A histidine stands out on one helix of the target, where the starting binder meets it with an arginine, an aspartate and a leucine. The target is the SKP1 component dimerisation domain-containing protein of Steinernema hermaphroditum, and its partner here is a helical minibinder of 71 residues.

Target sequence: MASFLQFESNEGHIFHFPTSFAVHSSLLQQMFSDHGFESPEDATKEVIPLFSLDSSTLKHLGEWIKLVNLEEPISEEQLLQNRYTVGLPQEEEDLFESLDRADLSKLIVAAYFFECGLLTENLIKYVHSRLEGLSSEQMTQWLGLEDDKKRPMTEENEEGDLKRRRA

Starting binder: MPDWEAYLERHQRRQRAELRQPPDLADEMREILRGDDGDATDEEKRDRLLFFFYANRGAGFEAALLIARAA

Co-folded model of the target and the binder:
Amino acid sequence: MASFLQFESNEGHIFHFPTSFAVHSSLLQQMFSDHGFESPEDATKEVIPLFSLDSSTLKHLGEWIKLVNLEEPISEEQLLQNRYTVGLPQEEEDLFESLDRADLSKLIVAAYFFECGLLTENLIKYVHSRLEGLSSEQMTQWLGLEDDKKRPMTEENEEGDLKRRRA
Amino acid sequence: MPDWEAYLERHQRRQRAELRQPPDLADEMREILRGDDGDATDEEKRDRLLFFFYANRGAGFEAALLIARAA
């Protein structure tokens, strides 16, 4: 019988993720253990507030969860062995490609927040694939690393205007 | 009822604090892409970036924050 954890986005919306997701999240495993739960199924009546994750991000995380077979646990050792030898499944690549950069970056942040190694590894594979064929300057642009080059945006006299020049 | 929010807030603060410690991960990614030692192709730089992301847990997180600001 499938059971579901309940997560509340920072917008107040409730999302239901299967308890198998928690097995793949070091954060959730440690958090439940620290609070005396013997398994994720013991926490399914709780609503866990995610103050830093919006509904769009939880929606995309839920879409990813539906694409992968989380019922098969994968050890950290297997993740490391698969890192360079197992490609990104096409269904996951299609999902990540459907996201604009802002939504992709939020999903990456969510993967690190949950310490979900499988998602993190696959997002890294996607970013690596997305940079294929780009020059080093184009990779710098796509990754947002150009901030140093835009230094004197308001060298006119708006300089004392402290800054909100940064996003 | 557990104080999930306090637990998760401490967790997030720890992750963000790790990013503030030297070395600056964004600067290291810039160094990889600059490659001024002369011999790296763009494909080699792309692969070095992959190894950097895997070797530094916070590198992907830092890149995501930078991408969000650039988007």
């Amino acid at each position: 019988m499938a059971s579901f954890l309940q997560f509340e986005s920072n917008e107040g919306h409730i999302f239901h993720f299967p308890t198998s997701f928690a097995v793949h999240s070091s954060l959730l495993q440690q958090m439940f253990s620290d609070h005396g739960f013997e398994s994720p199924e013991d926490a399914t009546k709780e609503v866990i507030p995610l103050f830093s994750l919006d509904s769009s991000t939880l929606k995309h995380l839920g879409e990813w969860i539906k694409l992968v077979n989380l019922e098969e646990p994968i050890s950290e050792e297997q993740l490391l062995q698969n890192r360079y030898t197992v490609g990104l499944p096409q269904e996951e690549e299609d999902l990540f490609e459907s996201l604009d950069r802002a939504d992709l970056s939020k999903l990456i942040v969510a993967a690190y927040f949950f310490e979900c190694g499988l998602l993190t590894e696959n997002l890294i594979k996607y970013v690596h694939s997305r940079l294929e064929g780009l020059s080093s300057e184009q990779m710098t642009q796509w990754l947002g690393l150009e901030d140093d080059k835009k230094r004197p945006m308001t060298e006119e006299n708006e300089e004392g205007d402290l800054k909100r020049r940064r996003a | 009822m557990p104080d999930w929010e306090a637990y998760l807030e401490r967790h997030q603060r720890r992750q963000r604090a790790e990013l503030r410690q030297p070395p600056d991960l964004a600067d290291e990614m810039r160094e990889i892409l600059r490659g001024d030692d002369g011999d790296a192709t763009d494909e080699e730089k792309r692969d070095r970036l992959l190894f950097f992301f895997y070797a530094n847990r916070g590198a992907g997180f830092e890149a995501a924050l930078l991408i969000a600001r650039a988007a």

That histidine is H128, and it faces the binder's third helix. The first helix covers a hydrophobic patch around target M31 and F113, the second lies by target M139 and L145, and the fourth runs past target S105 and Y112. All structures and effects on binding here come from calculation, not experiment. Each trial mutates the baseline, meaning the best binder so far.

What happens when the starting binder takes P2Q/R46N? It comes out behind in the prediction. In the opening loop, glutamine gives up proline's contact with target H35 and F37. In the third helix, asparagine keeps a hydrogen bond to the backbone of target H128 but loses the bond to its side chain and the contact with E132. Either mutation could be responsible.

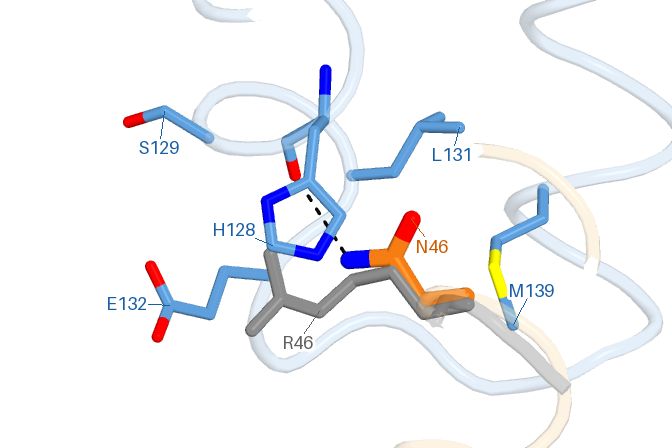
R46N beside target H128, L131, E132 and M139, with the old side chain gray, the new one orange and the target blue. Dashes in these pictures mark polar contacts in a single prediction; the text goes by what most predictions agree on, which may be fewer bonds.

How does L8F/Y54E fare? The pair is predicted to destabilize the complex. Phenylalanine in the first helix reaches further, to target I48 and L50, but binder W4 loses target F32, H35 and F37, which suggests crowding. Glutamate in the third helix forms a salt bridge with target R83, yet leaves Y84 and sits near the like charge of E121.

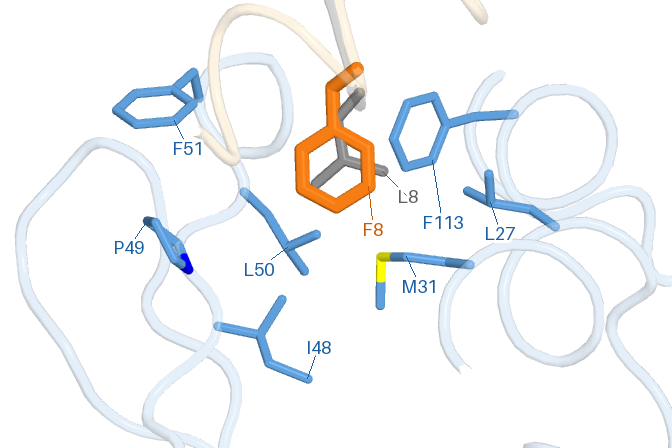
L8F among target L27, M31, I48, L50 and F113.

What about A68G, in the fourth helix? It comes out ahead in the prediction and becomes the baseline. Alanine only grazes target S105, whereas the glycine backbone hydrogen-bonds to it, as the backbone of binder A64 now does too. Glycine usually costs helix stability, but removing the methyl group may let the serine approach the main chain.

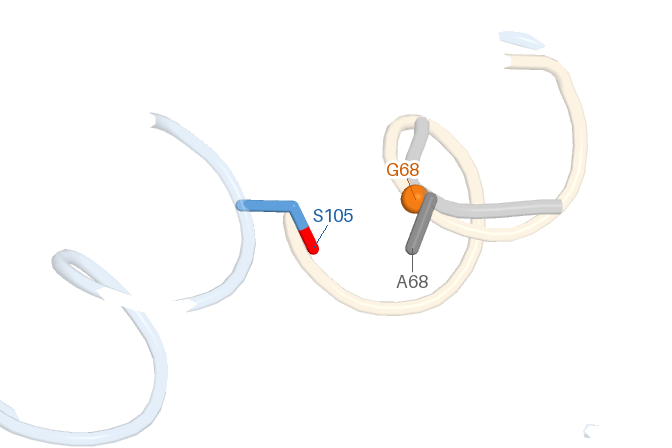
A68G next to target S105.

With G68 in place, what does D3N/A70K do? The prediction is about level, so the baseline stays. Position 3, in the opening loop, has no lasting contact in either form. In the fourth helix, lysine lies against target R101 and G144, while a backbone hydrogen bond to R101 passes from binder position 70 to I67, apparently an even exchange.

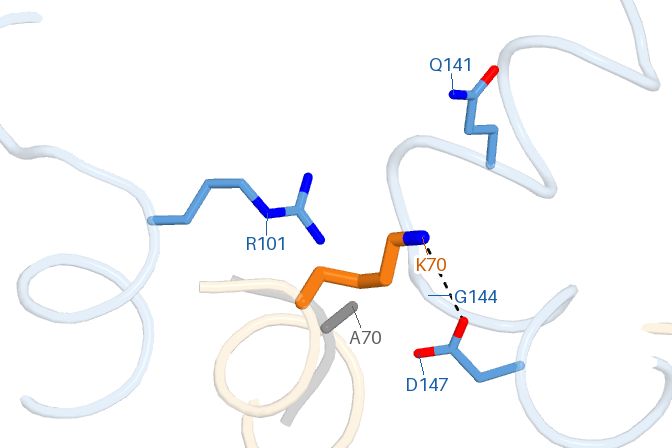
A70K near target R101, Q141, G144 and D147.

Where does F61N leave the design? It falls behind in the prediction. The phenylalanine of the fourth helix rests against target V109 and Y112, and asparagine retains only Y112. A small polar amide is probably a poor cover for this hydrophobic surface, even though binder Q15 and L19 pick up contact with the tyrosine.

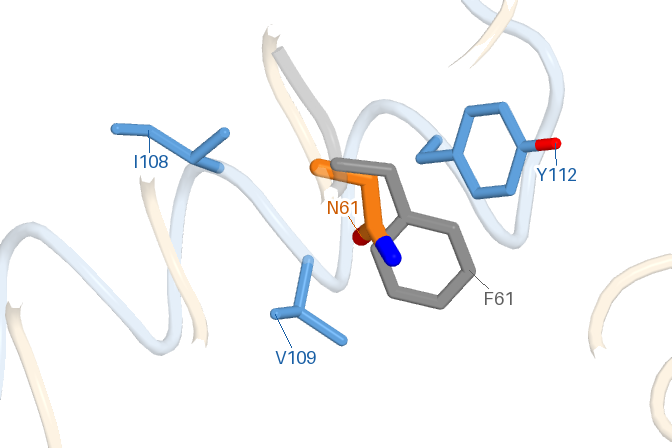
F61N facing target I108, V109 and Y112.

What follows from K45E/R46M, neighbors in the third helix? They are predicted to destabilize the complex greatly. Glutamate preserves lysine's hydrogen bond to target S136. Methionine still touches target H128 and L131, but loses E132, M139 and arginine's hydrogen bonds to the histidine, and binder D47 loses its bond there as well. The broken network is the likelier cause, although the charge reversal at 45 may contribute.

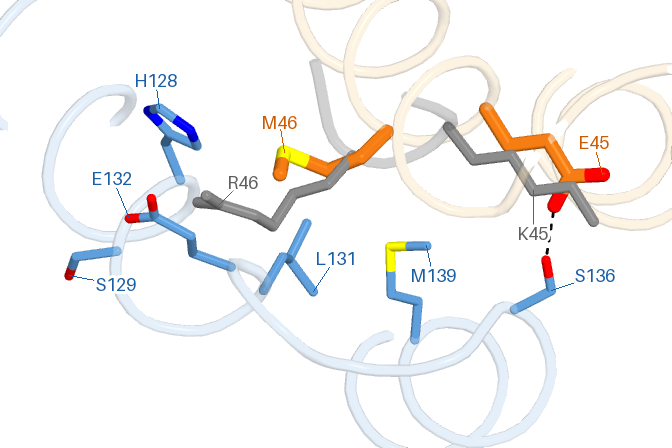
K45E/R46M with target H128, L131, E132, S136 and M139.

How does the binder respond to A64R/A71L? This variant comes out behind in the prediction. Alanine 64, in the fourth helix, fits against target I108 and bonds to S105 through its backbone, while arginine merely brushes V109. At the chain's end, leucine gives up target R101 and A102 for a faint touch on R164. Binder F61 also loses its partners, so the added bulk may unseat this helix.

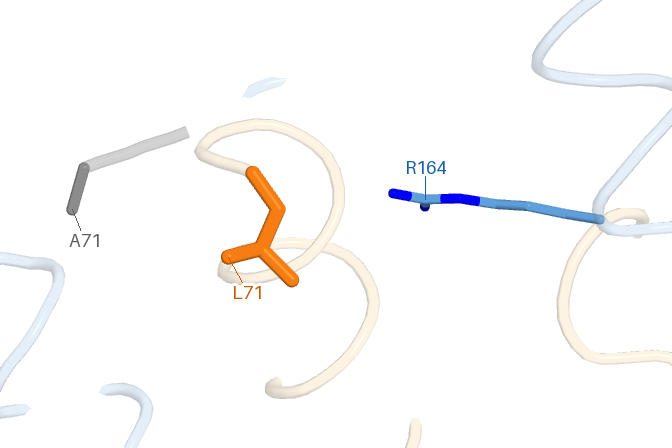
A71L near target R164, with the old binder laid onto the new pose.

What does E5D/L33F bring? It is predicted to stabilize the complex, and both mutations join G68 in the baseline. Position 5, in the first helix, skims target P49 and F51 as before. In the second helix, phenylalanine keeps target M139, drops T140 and a backbone bond to S136, and spreads across S136, L143 and L145. Fuller coverage of this hydrophobic patch is a plausible reason, though the trial does not separate the mutations.

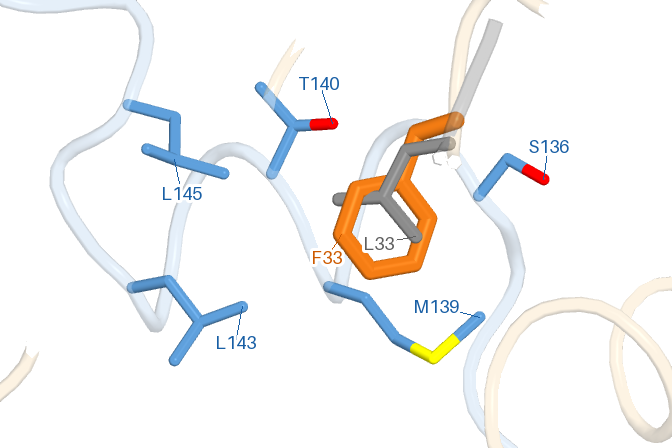
L33F among target S136, M139, T140, L143 and L145.

And Y7R, in the first helix? The prediction puts it behind the new baseline. Arginine stays against target M31 and H35 and hydrogen-bonds to H35, but tyrosine's contact and hydrogen bond with target D34 disappear. A nearby acid does not guarantee a salt bridge, and the rigid ring may place its polar tip better.

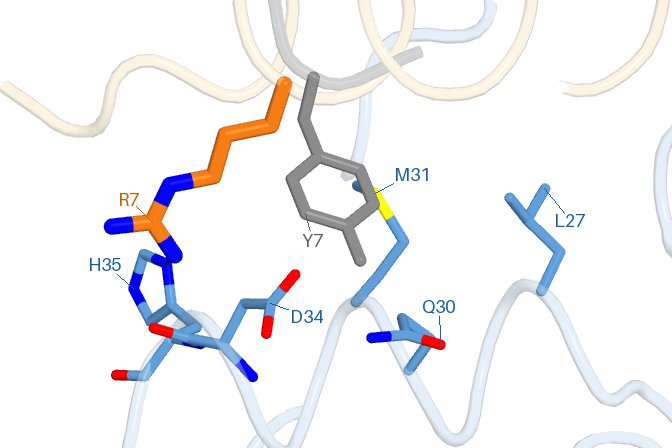
Y7R alongside target M31, D34 and H35.

What is the effect of R34L, in the second helix? It is predicted to destabilize the complex severely. The arginine has no persistent target partner, and leucine hardly reaches target T140. Elsewhere binder F53 loses target V127 while other contacts form. These small shifts do not explain so large a drop.

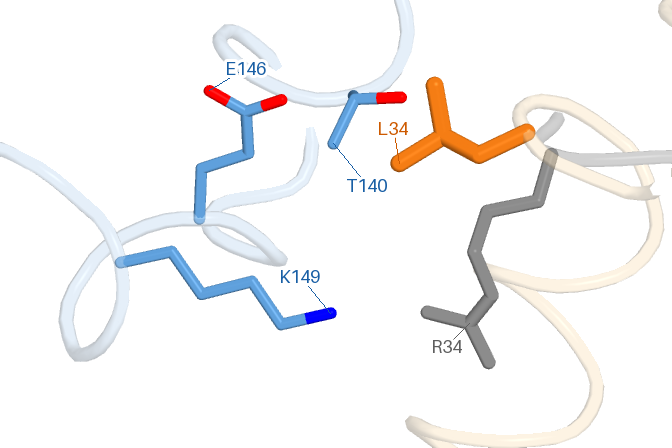
R34L near target T140, E146 and K149.

How does R57T/L66A compare? It comes out far behind in the prediction. Loop position 57 holds no steady contact before or after, and alanine in the fourth helix removes only a light touch on target L143, G144 and L145. However, binder F61 moves from target V109 and Y112 to I108 and L123, and binder Y54 loses target Y84. The damage may be indirect, through the binder's own shape.

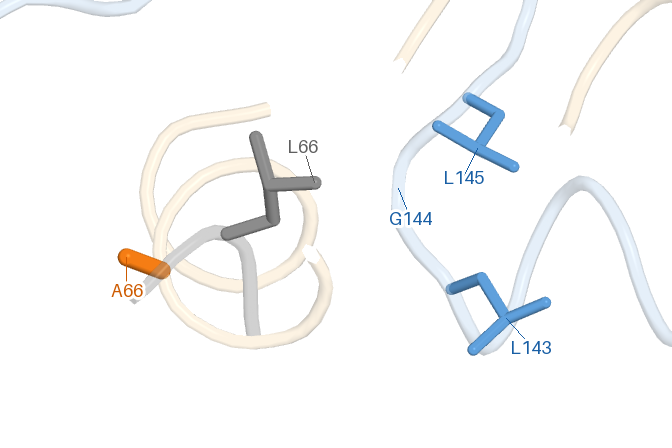
L66A beside target L143, G144 and L145.

What if the second helix carries R30L/F33L? A large destabilization of the complex is predicted. Leucine 30 still touches target L145 but cannot supply arginine's hydrogen bond to its backbone. Leucine 33 returns to its earlier contacts, letting go of target L143 and L145. Both mutations thus seem to loosen the hold on one stretch of the target.

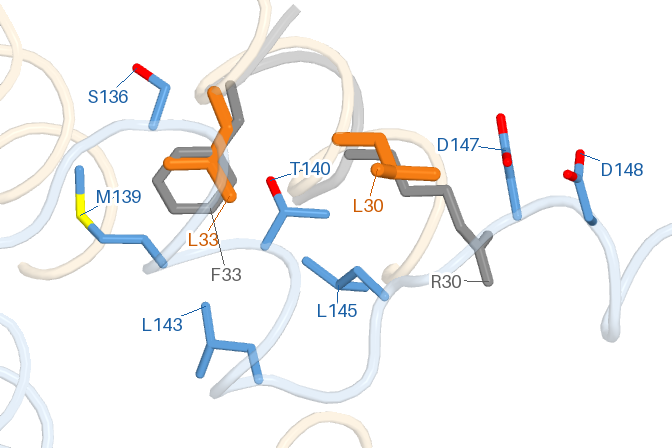
R30L/F33L with target S136, M139, T140, L143 and L145.

And what of Q12F/F33L? This pair lands behind in the prediction. In the first helix, phenylalanine keeps glutamine's contacts with target F51 and F113 but replaces the hydrogen bond to S52 with simple contact. Leucine 33 again falls short of target L143 and L145. The cost could lie in either place.

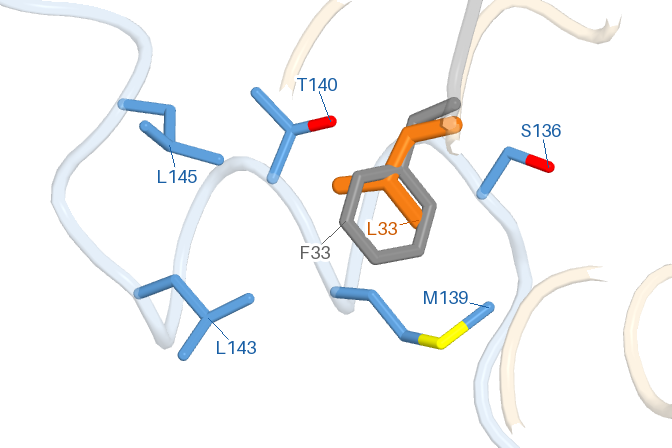
F33L against target S136, M139, T140, L143 and L145.

How does D42P/L66T turn out? It is predicted to destabilize the complex sharply, and the binder shifts on the target. Proline in the third helix stays by target S135 but loses aspartate's hydrogen bonds to S136. Threonine in the fourth helix lightly meets target S105 and V109, while binder F61 comes away from V109 and Y112. Both trials that shorten L66 displace F61, hinting at a supporting role, but neither changes it alone.

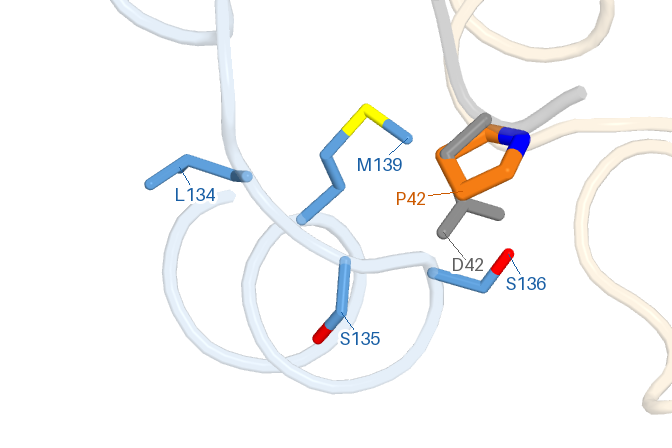
D42P by target L134, S135, S136 and M139.

What does Y54E do by itself? It finishes far behind in the prediction. Tyrosine lies across target R83, Y84 and I124, whereas glutamate keeps only R83, this time without a salt bridge. The surface seems to prefer a broad ring to a negative charge, in keeping with the earlier L8F/Y54E result.

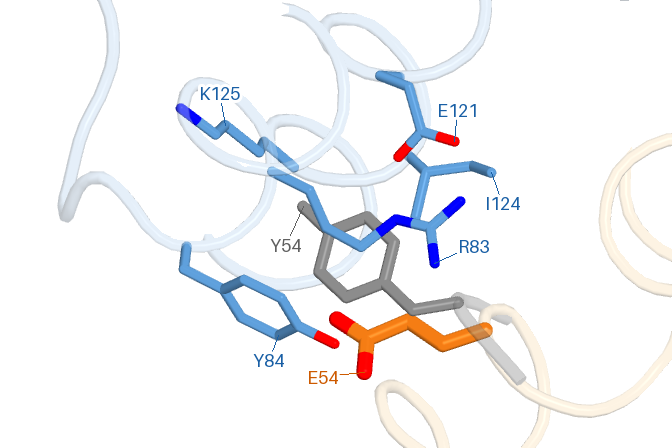
Y54E among target R83, Y84, E121 and I124.

How does R30L fare when F33 is retained? It comes out behind in the prediction, by less than R30L/F33L. Leucine touches target L145 and K149, and binder R34 gains a salt bridge with target E146. These gains apparently do not repay the lost hydrogen bonds, from position 30 to the target L145 backbone and from binder K45 to target S136.

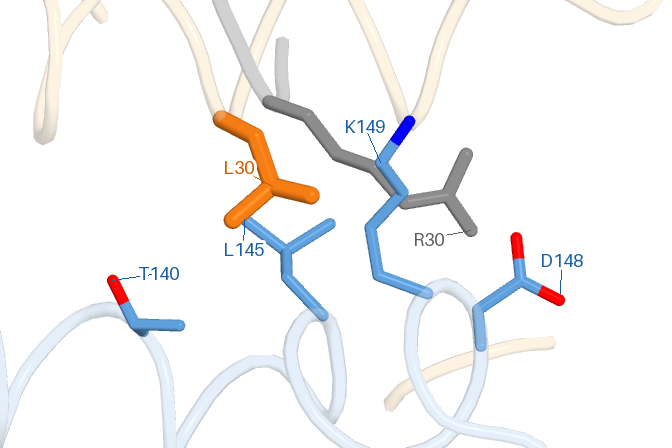
R30L near target T140, L145, D148 and K149.

What comes of F33N? It is predicted to destabilize the complex by a wide margin. Asparagine hydrogen-bonds to target T140 but abandons the surface the ring covers, and binder R46 loses its bonds to target H128. As a lone mutation, it shows that position 33 matters, most likely for its hydrophobic bulk.

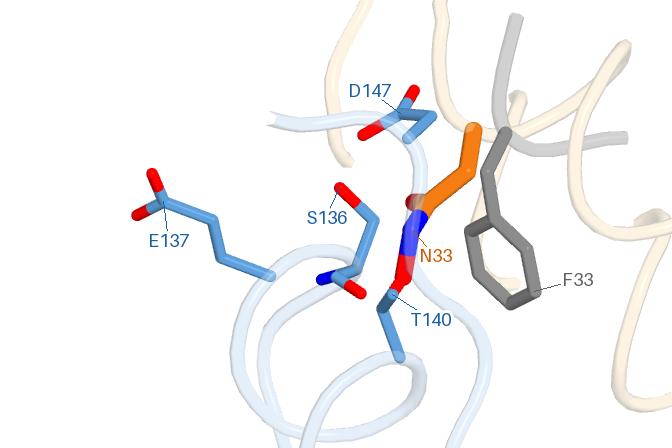
F33N with target S136, E137, T140 and D147, the old binder laid onto the new pose.

The best design overall is therefore E5D/L33F/A68G, which comes out ahead of the start in the prediction and has a confidently modelled interface.

Final binder: MPDWDAYLERHQRRQRAELRQPPDLADEMREIFRGDDGDATDEEKRDRLLFFFYANRGAGFEAALLIGRAA

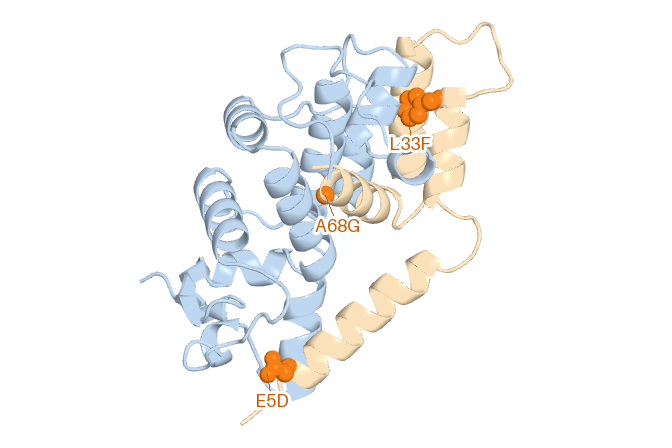
The final complex, with the target pale blue, the binder pale orange and side chains that differ from the start as orange spheres.

So what does this target want? The predictions favor aromatic side chains on its hydrophobic patches: binder F33 against target M139, L143 and L145, binder Y54 against Y84 and I124, binder F61 against V109 and Y112, and binder Y7 against M31 and D34. They also favor long hydrogen-bond donors, with binder R30 reaching the target L145 backbone and, on the evidence of paired mutations, binder R46 reaching target H128. Near target S105 they prefer glycine at binder position 68, and probably small residues at 64 and 71.

They disfavor replacing those rings with polar or charged side chains, or trading hydrogen bonds for hydrophobic contact alone. They also argue for keeping binder R34, and perhaps L66, since a residue that scarcely meets the target is not necessarily free to change.